# Side-chain substitutions in a minibinder against truncated hemoglobin GlbO

The target is the group 2 truncated hemoglobin GlbO: MSTEVPGGSQPNSPTPAQTFYDEVGGAETFHKITARFYKEVAADEVLKPLYPEEDLGPAERRLRMFLEQYWGGPRTYSDERGHPRLRMRHHPFTIGPIERDAWLRCMHTAIASIDSATLDDVHRRALTDYMEMAANSMMNSMI

The starting design is a 65-residue minibinder: PPPSDFERLAAELFEKMMDFLTELNNKLFRALRNAEDGEEAARIRELMEEDMRIFFQFMRNVFNQ

Structure prediction before any mutation:
């Protein structure tokens, strides 16, 4: 039988730990990442034609809200989207390895632009691994 | 017109799966930060990868019907 100090805490402590989102600087950092990503997309000859809108601002906002929620930030994406769309819009083209590689190139540049004081090695690796898996898994679905 | 019963259940499934898999990812990341050594960290990263894989498979299934 192990002995603990009097008054030791139990697993049901009331205060949740900070999220990944909070630890990397929250909205400011996610905005820097998505803003830089779409700056790279706007200059990318492979990706730019795939975006139907001339203004990439709405696409940037959608991606930012999604990433923020995934990493423990506000639930804005779910609140604004409501329910999943059961009817998908058809697109006339297919996203293949060339487009995936261009997407990753832009995203790697965006993540690399964040300094190490803001995005340390363990956080940077986690985010990079996520983006690589996202690109590979969402090929043909990223539109 | 109002959504069908199927549409309402699909939306509920989406919200619950989104919440569950993202919450699990965040818990696994906290465990990764607290890992005792590189071997434990690698095992936790493998679990995070599997959680992410399930998440993206779920996203594909919901949006690519």
């Amino acid at each position: 039988m192990s002995t603990e100090v009097p008054g030791g805490s139990q697993p049901n402590s009331p205060t949740p730990a900070q999220t990944f989102y909070d630890e990397v600087g929250g909205a400011e950092t996610f905005h820097k990442i998505t803003a830089r990503f779409y700056k790279e997309v706007a200059a990318d000859e492979v990706l730019k034609p795939l975006y139907p809108e001339e203004d990439l601002g709405p696409a940037e906002r959608r991606l930012r809200m999604f990433l923020e929620q995934y990493w423990g930030g506000p639930r804005t994406y779910s609140d604004e989207r409501g329910h999943p769309r059961l009817r998908m819009r058809h697109h006339p083209f297919t996203i293949g390895p060339i487009e995936r590689d261009a997407w990753l190139r832009c995203m790697h540049t965006a993540i690399a632009s964040i300094d190490s004081a803001t995005l340390d090695d363990v956080h940077r690796r986690a985010l990079t691994d996520y983006m690589e898996m996202a690109a590979n898994s969402m090929m043909n679905s990223m539109i | 017109p109002p959504p069908s019963d199927f549409e309402r259940l699909a939306a509920e499934l989406f919200e619950k799966m989104m919440d569950f898999l993202t919450e699990l990812n965040n818990k696994l990341f906290r465990a990764l930060r607290n890992a005792e050594d590189g071997e434990e960290a690698a095992r936790i990263r493998e679990l995070m990868e599997e959680d992410m894989r399930i998440f993206f498979q779920f996203m594909r299934n919901v949006f690519n019907q």

Two binder helices lie across a largely helical site. The first runs from the target's His83 and Pro84 loop, past Phe66 and Tyr70, to a patch formed by Phe20, Val122, His123 and Ala126. The second also meets target Phe66 and Tyr70, and covers Tyr130 and Met133.

All structures and outcomes here are computed predictions, untested by experiment. Each candidate is built on the running best, initially the starting design, and its substitutions are carried forward only if it improves on that design.

## p.Phe29Val

Computed against the starting design, p.Phe29Val is strongly negative for binding. In the binder's first helix, Phe29 rests against target Phe20, Val122, His123 and Ala126, whereas valine reaches only Phe20. The smaller side chain is probably too short to span this mostly nonpolar patch.

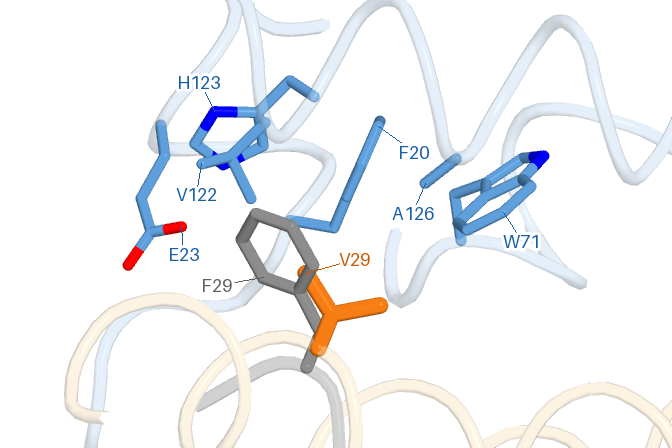
Binder p.Phe29Val near target Phe20, Val122, His123 and Ala126, with the old side chain gray, the new one orange and target residues blue. Dashes in these pictures mark polar contacts in a single prediction; the discussion ignores those that don't recur across predictions.

## p.Asn25Trp

In the model, p.Asn25Trp seems to diminish affinity greatly. This first-helix position trades contact with target Tyr70 for Trp71, and neighboring binder Asn26 loses its hydrogen bond to the Tyr70 backbone. Binder Thr22 and Arg30 gain hydrogen bonds to the target backbone, but these apparently cannot offset the cost of accommodating the indole.

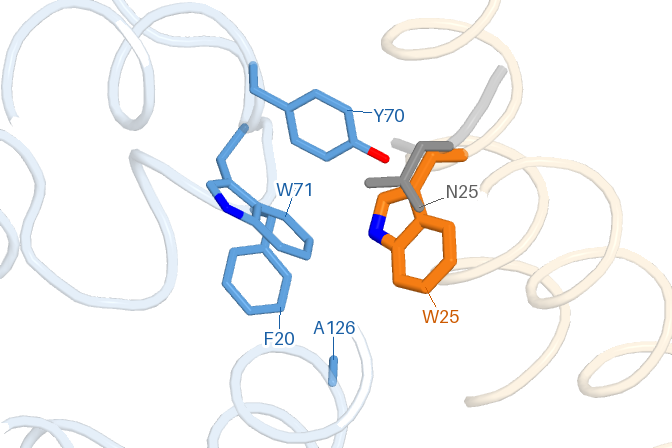
Binder p.Asn25Trp beside target Tyr70 and Trp71.

## p.Arg30Trp

As far as predicted binding goes, p.Arg30Trp is detrimental. Binder Arg30, in the first helix, only grazes target Ala17 and Gln18, and tryptophan finds no lasting partner. A flexible, charged side chain may suit this peripheral position better, although such sparse contacts explain little.

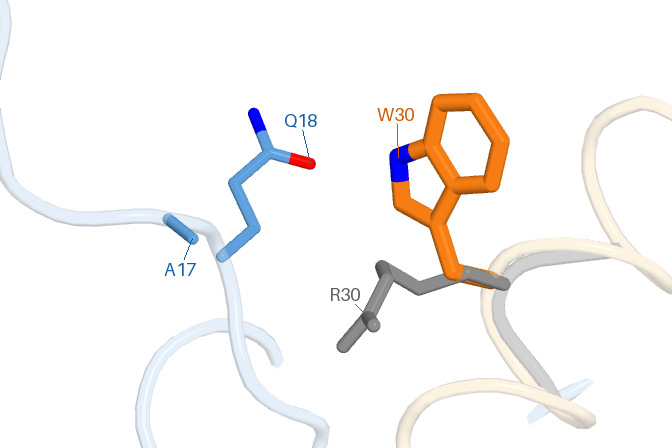
Binder p.Arg30Trp with target Ala17 and Gln18.

## p.Arg45Gln + p.Phe55Tyr

Computed against the running best, p.Arg45Gln + p.Phe55Tyr is strongly negative for binding. In the second helix, Gln45 removes a like-charge approach to target Arg125 but also gives up the packing there. Binder Tyr55 still meets target Phe66 and Tyr70, where its hydroxyl may be costly to bury. Either substitution could be responsible.

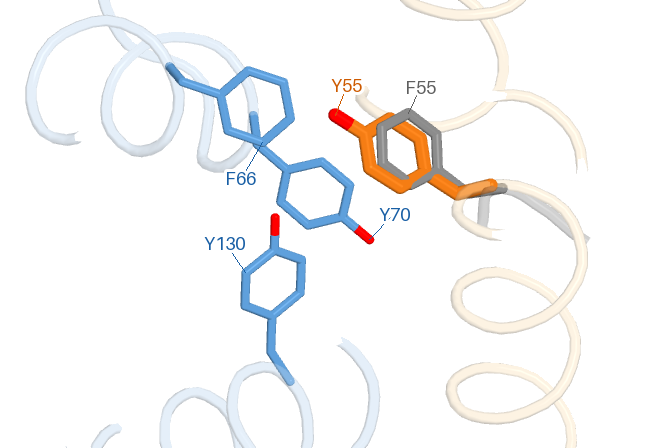
Binder p.Phe55Tyr among target Phe66, Tyr70 and Tyr130.

## p.Met18Phe

The substitution p.Met18Phe seems to enhance predicted affinity. Phenylalanine keeps this first-helix position's contacts with target Phe66 and Gln69 and adds Tyr77. A broad, rigid ring plausibly fits these aromatic surroundings better than flexible methionine. This candidate becomes the running best.

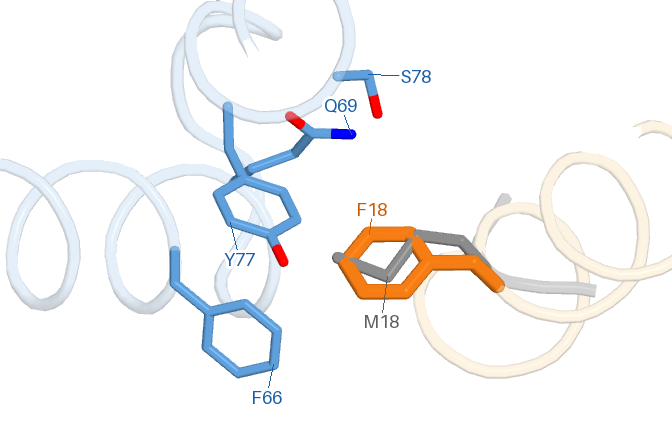
Binder p.Met18Phe with target Phe66, Gln69 and Tyr77.

## p.Phe55Ala

For modelled binding, p.Phe55Ala is highly detrimental. Alanine retains contact with target Tyr70 but loses Phe66, and the binder settles differently, giving up first-helix contacts with target His83 and Pro84. The ring at binder position 55 therefore appears to help seat the whole design.

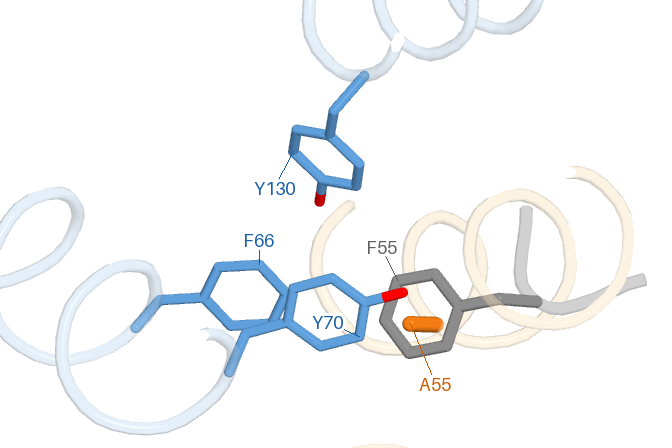
Binder p.Phe55Ala near target Phe66, Tyr70 and Tyr130.

## p.Arg30Tyr + p.Gln65Trp

Relative to the running best, p.Arg30Tyr + p.Gln65Trp is computed to be negative for binding. Binder Tyr30 forms hydrogen bonds to target Glu23 and the Thr19 backbone, while the binder's terminal Trp65 reaches target Phe66. However, binder Glu15 loses its salt bridge to target Arg75, and binder Asn26 releases target Tyr70 and Trp71. These losses may outweigh the gains.

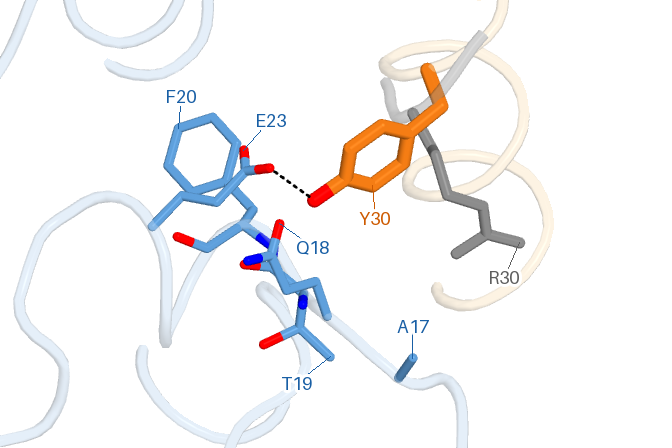
Binder p.Arg30Tyr with target Ala17, Thr19 and Glu23.

## p.Asn64Ala + p.Gln65Met

The pair p.Asn64Ala + p.Gln65Met seems to leave predicted affinity intact. Binder position 64 has no persistent partner in either form, and Met65 gives up only a glancing approach to target Arg87 and Arg89. The binder's C-terminal tip probably contributes little, and neither substitution is kept.

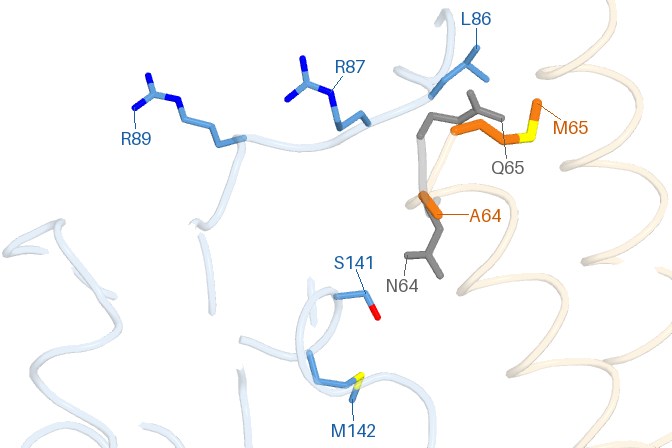
Binder p.Asn64Ala + p.Gln65Met with target Leu86, Arg87 and Arg89.

## p.Ala11Glu + p.Thr22Phe

Where predicted binding is concerned, p.Ala11Glu + p.Thr22Phe is severely detrimental. In the first helix, Glu11 loses alanine's contact with target His83. Binder Phe22 extends beyond target Tyr70 to Phe66 and Gln69, both of which binder Phe18 loses as the binder moves. The two rings may compete for one surface, although the glutamate's effect cannot be separated.

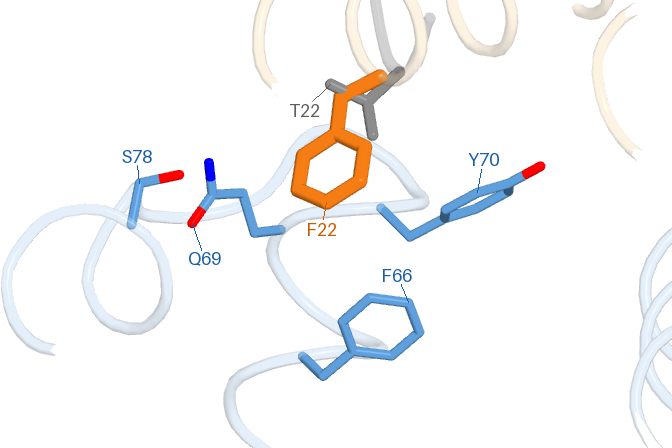
Binder p.Thr22Phe beside target Phe66, Gln69 and Tyr70.

## p.Asn25His

Computed against the running best, p.Asn25His is negative for binding. Histidine keeps the contact with target Tyr70, adds a hydrogen bond to it and reaches Trp71, while binder Met52 loses its own contact with that tryptophan. Together with p.Asn25Trp, this suggests that a ring here disturbs neighboring interactions.

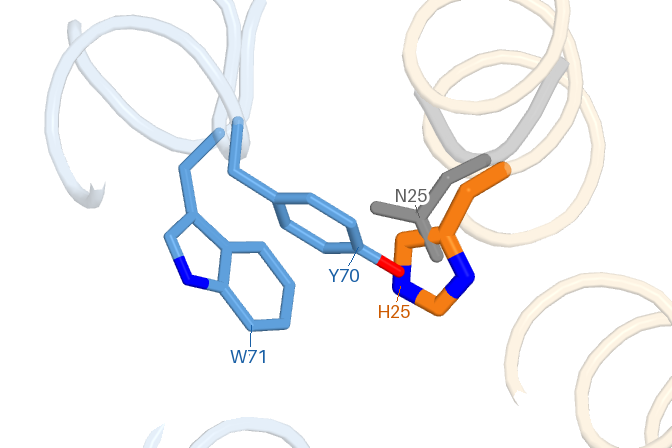
Binder p.Asn25His with target Tyr70 and Trp71.

## p.Glu7Asp + p.Phe63Lys

In the model, p.Glu7Asp + p.Phe63Lys seems to leave affinity unchanged. The shorter Asp7, early in the first helix, loses a salt bridge to target Arg85. Late in the second, position 63 exchanges a faint contact with target Pro84 for one with Met88. Both original interactions appear dispensable here, and the running best stands.

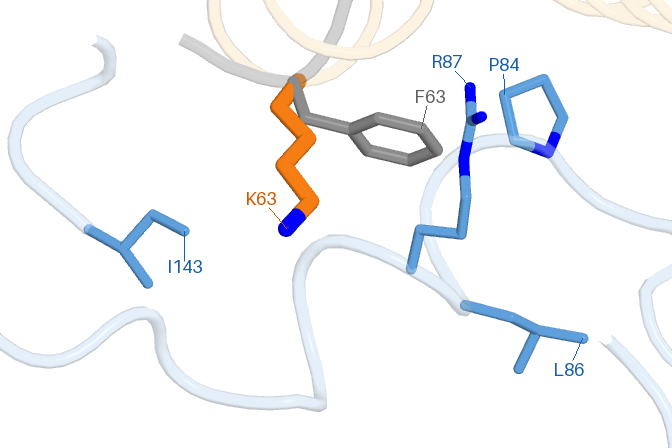
Binder p.Phe63Lys near target Pro84, Leu86 and Arg87.

## p.Asp51Asn + p.Met52Phe

As far as computed binding goes, p.Asp51Asn + p.Met52Phe is neutral. In the second helix, Asn51 just brushes target Tyr70. Binder Phe52 keeps methionine's contacts with target Trp71, Tyr130 and Met133 and adds Tyr70 and Asp129. Binder Asn26 and Glu49 lose packing against target Trp71 and Met133, respectively, perhaps cancelling the gain. The pair is not retained.

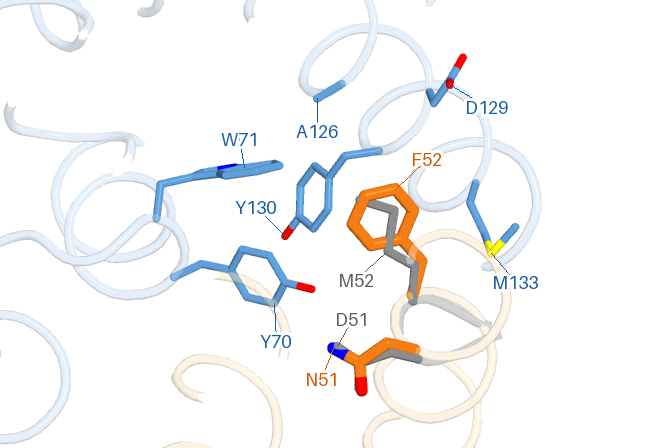
Binder p.Asp51Asn + p.Met52Phe among target Tyr70, Trp71, Tyr130 and Met133.

## p.Phe29Asn + p.Arg45Asn

Compared with the running best, p.Phe29Asn + p.Arg45Asn is strongly negative for predicted binding. The binder cannot be placed reliably, so its new contacts are unknown. A small polar residue at position 29 probably suits the target's Phe20 patch poorly, but replacing binder Arg45, which lay against target Arg125, may also contribute.

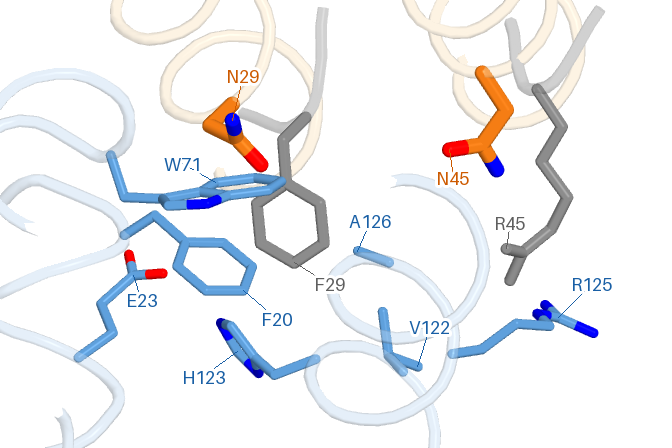
Binder p.Phe29Asn + p.Arg45Asn with target Phe20, Val122 and Arg125.

## p.Phe29Thr + p.Asn61Phe

The combination p.Phe29Thr + p.Asn61Phe seems to diminish modelled affinity sharply. Like valine, binder Thr29 keeps target Phe20 but loses Val122, His123 and Ala126. Position 61, in the second helix, has no stable partner before or after, making the missing ring at position 29 the likelier cause.

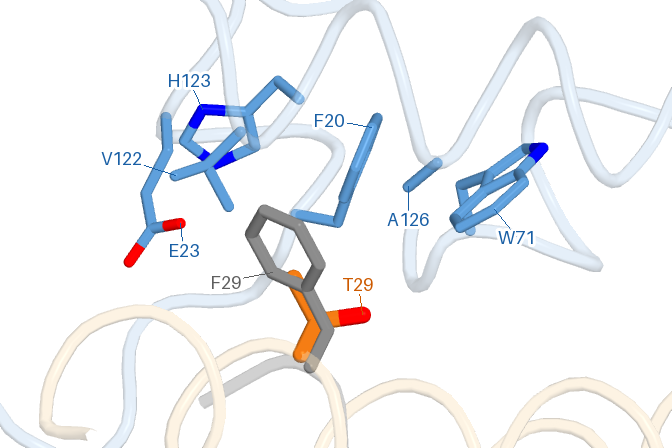
Binder p.Phe29Thr near target Phe20, Val122, His123 and Ala126.

## p.Ala42Glu + p.Val62Tyr

For predicted binding, p.Ala42Glu + p.Val62Tyr is beneficial. Neither second-helix position previously engaged the target consistently. Tyr62 now lies against Pro84 and Leu86 in a target loop, while Glu42 lightly approaches target Arg125. Added nonpolar packing and complementary charge could each help, and both substitutions join Phe18 in the running best.

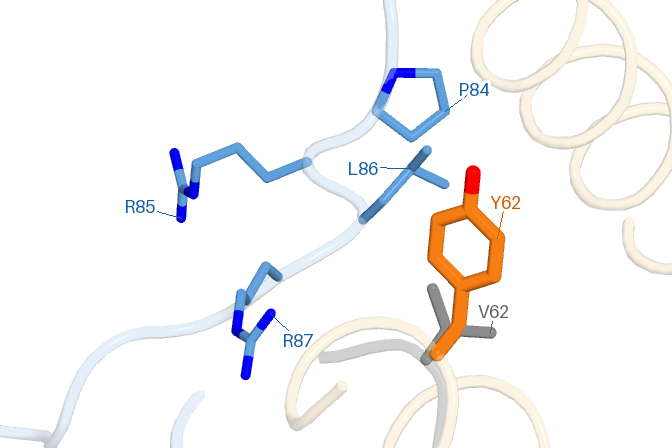
Binder p.Val62Tyr beside target Pro84 and Leu86.

## p.Asn25Ile + p.Phe63Trp

Computed against the new running best, p.Asn25Ile + p.Phe63Trp is strongly negative for binding. Binder Ile25 still meets target Tyr70 but lacks asparagine's polar amide. Binder Phe63, which in this background rests on target Pro84 and Met88, gives way to a tryptophan that merely skims target residues such as Tyr77 and Arg87. Poorer fit at either position could explain the result.

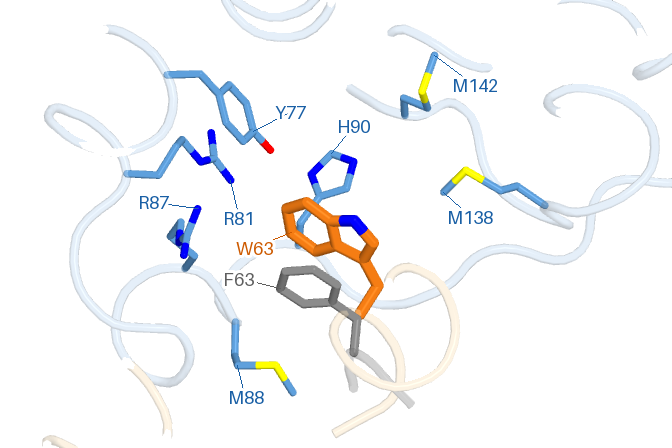
Binder p.Phe63Trp with target Tyr77, Arg81, Arg87 and Met88.

## p.Thr22Ala + p.Met52Glu

The pair p.Thr22Ala + p.Met52Glu seems to enhance predicted affinity. Binder Ala22 preserves the contact with target Tyr70, while binder Glu52 keeps target Tyr130 and Met133 but loses Trp71. These contacts do not explain the improvement, though alanine's greater helix propensity than threonine's might contribute. Both substitutions enter the running best.

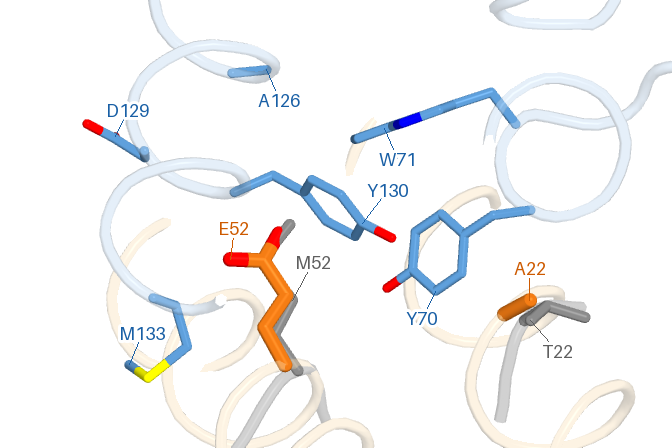
Binder p.Thr22Ala + p.Met52Glu with target Tyr70, Trp71, Tyr130 and Met133.

## p.Glu7Asp

As far as modelled binding goes, p.Glu7Asp alone is neutral. In this background neither acidic side chain maintains contact with the target, consistent with a minor role for binder position 7. The running best keeps glutamate.

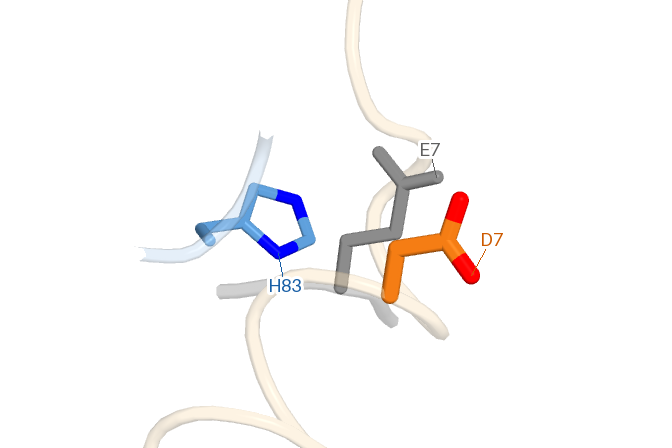
Binder p.Glu7Asp with target His83.

## p.Met18Phe + p.Thr22Ala + p.Ala42Glu + p.Met52Glu + p.Val62Tyr

The overall best design carries these five substitutions: PPPSDFERLAAELFEKMFDFLAELNNKLFRALRNAEDGEEAERIRELMEEDERIFFQFMRNYFNQ

It is predicted to bind far better than the starting design, and its interface is modelled with confidence.

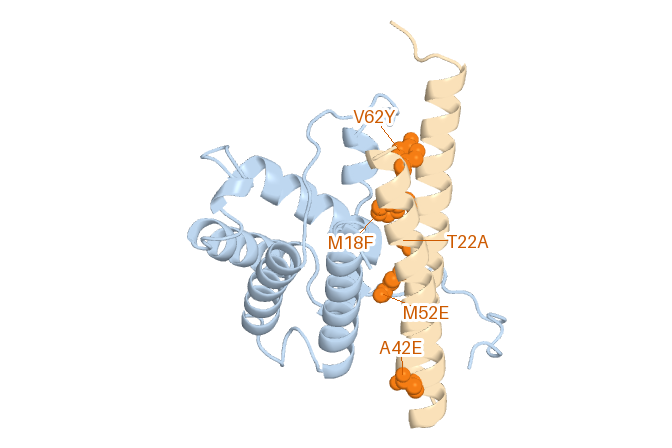
The whole final complex, with the target pale blue, the binder pale orange and side chains that differ from the start as orange spheres.

Against GlbO, the predictions favor phenylalanine at three binder positions: 29, spanning target Phe20, Val122, His123 and Ala126, and 18 and 55, both against target Phe66 and Tyr70. Single substitutions support each choice. Binder Phe56 covers target Tyr130 and Met133, binder Asn26 bonds to the target's Tyr70 backbone, and binder Asp19 and Arg33 pair with target Arg75 and Glu23. These four are never varied, so their value is inferred from contacts alone.

Around this core, the predictions favor a binder with a small residue at 22, asparagine at 25 and arginine at 30. Tyr62, reaching target Leu86, is favored together with Glu42, and Glu52 together with Ala22, with neither pair resolved into separate effects.

The predictions disfavor shrinking binder Phe29 or Phe55 and placing rings at 25 or 30. Paired substitutions also suggest caution with a ring at 22, a hydroxyl at 55, tryptophan at 63 or the loss of Arg45. Added bulk appears most useful where it reaches new target surface while leaving the central contacts in place.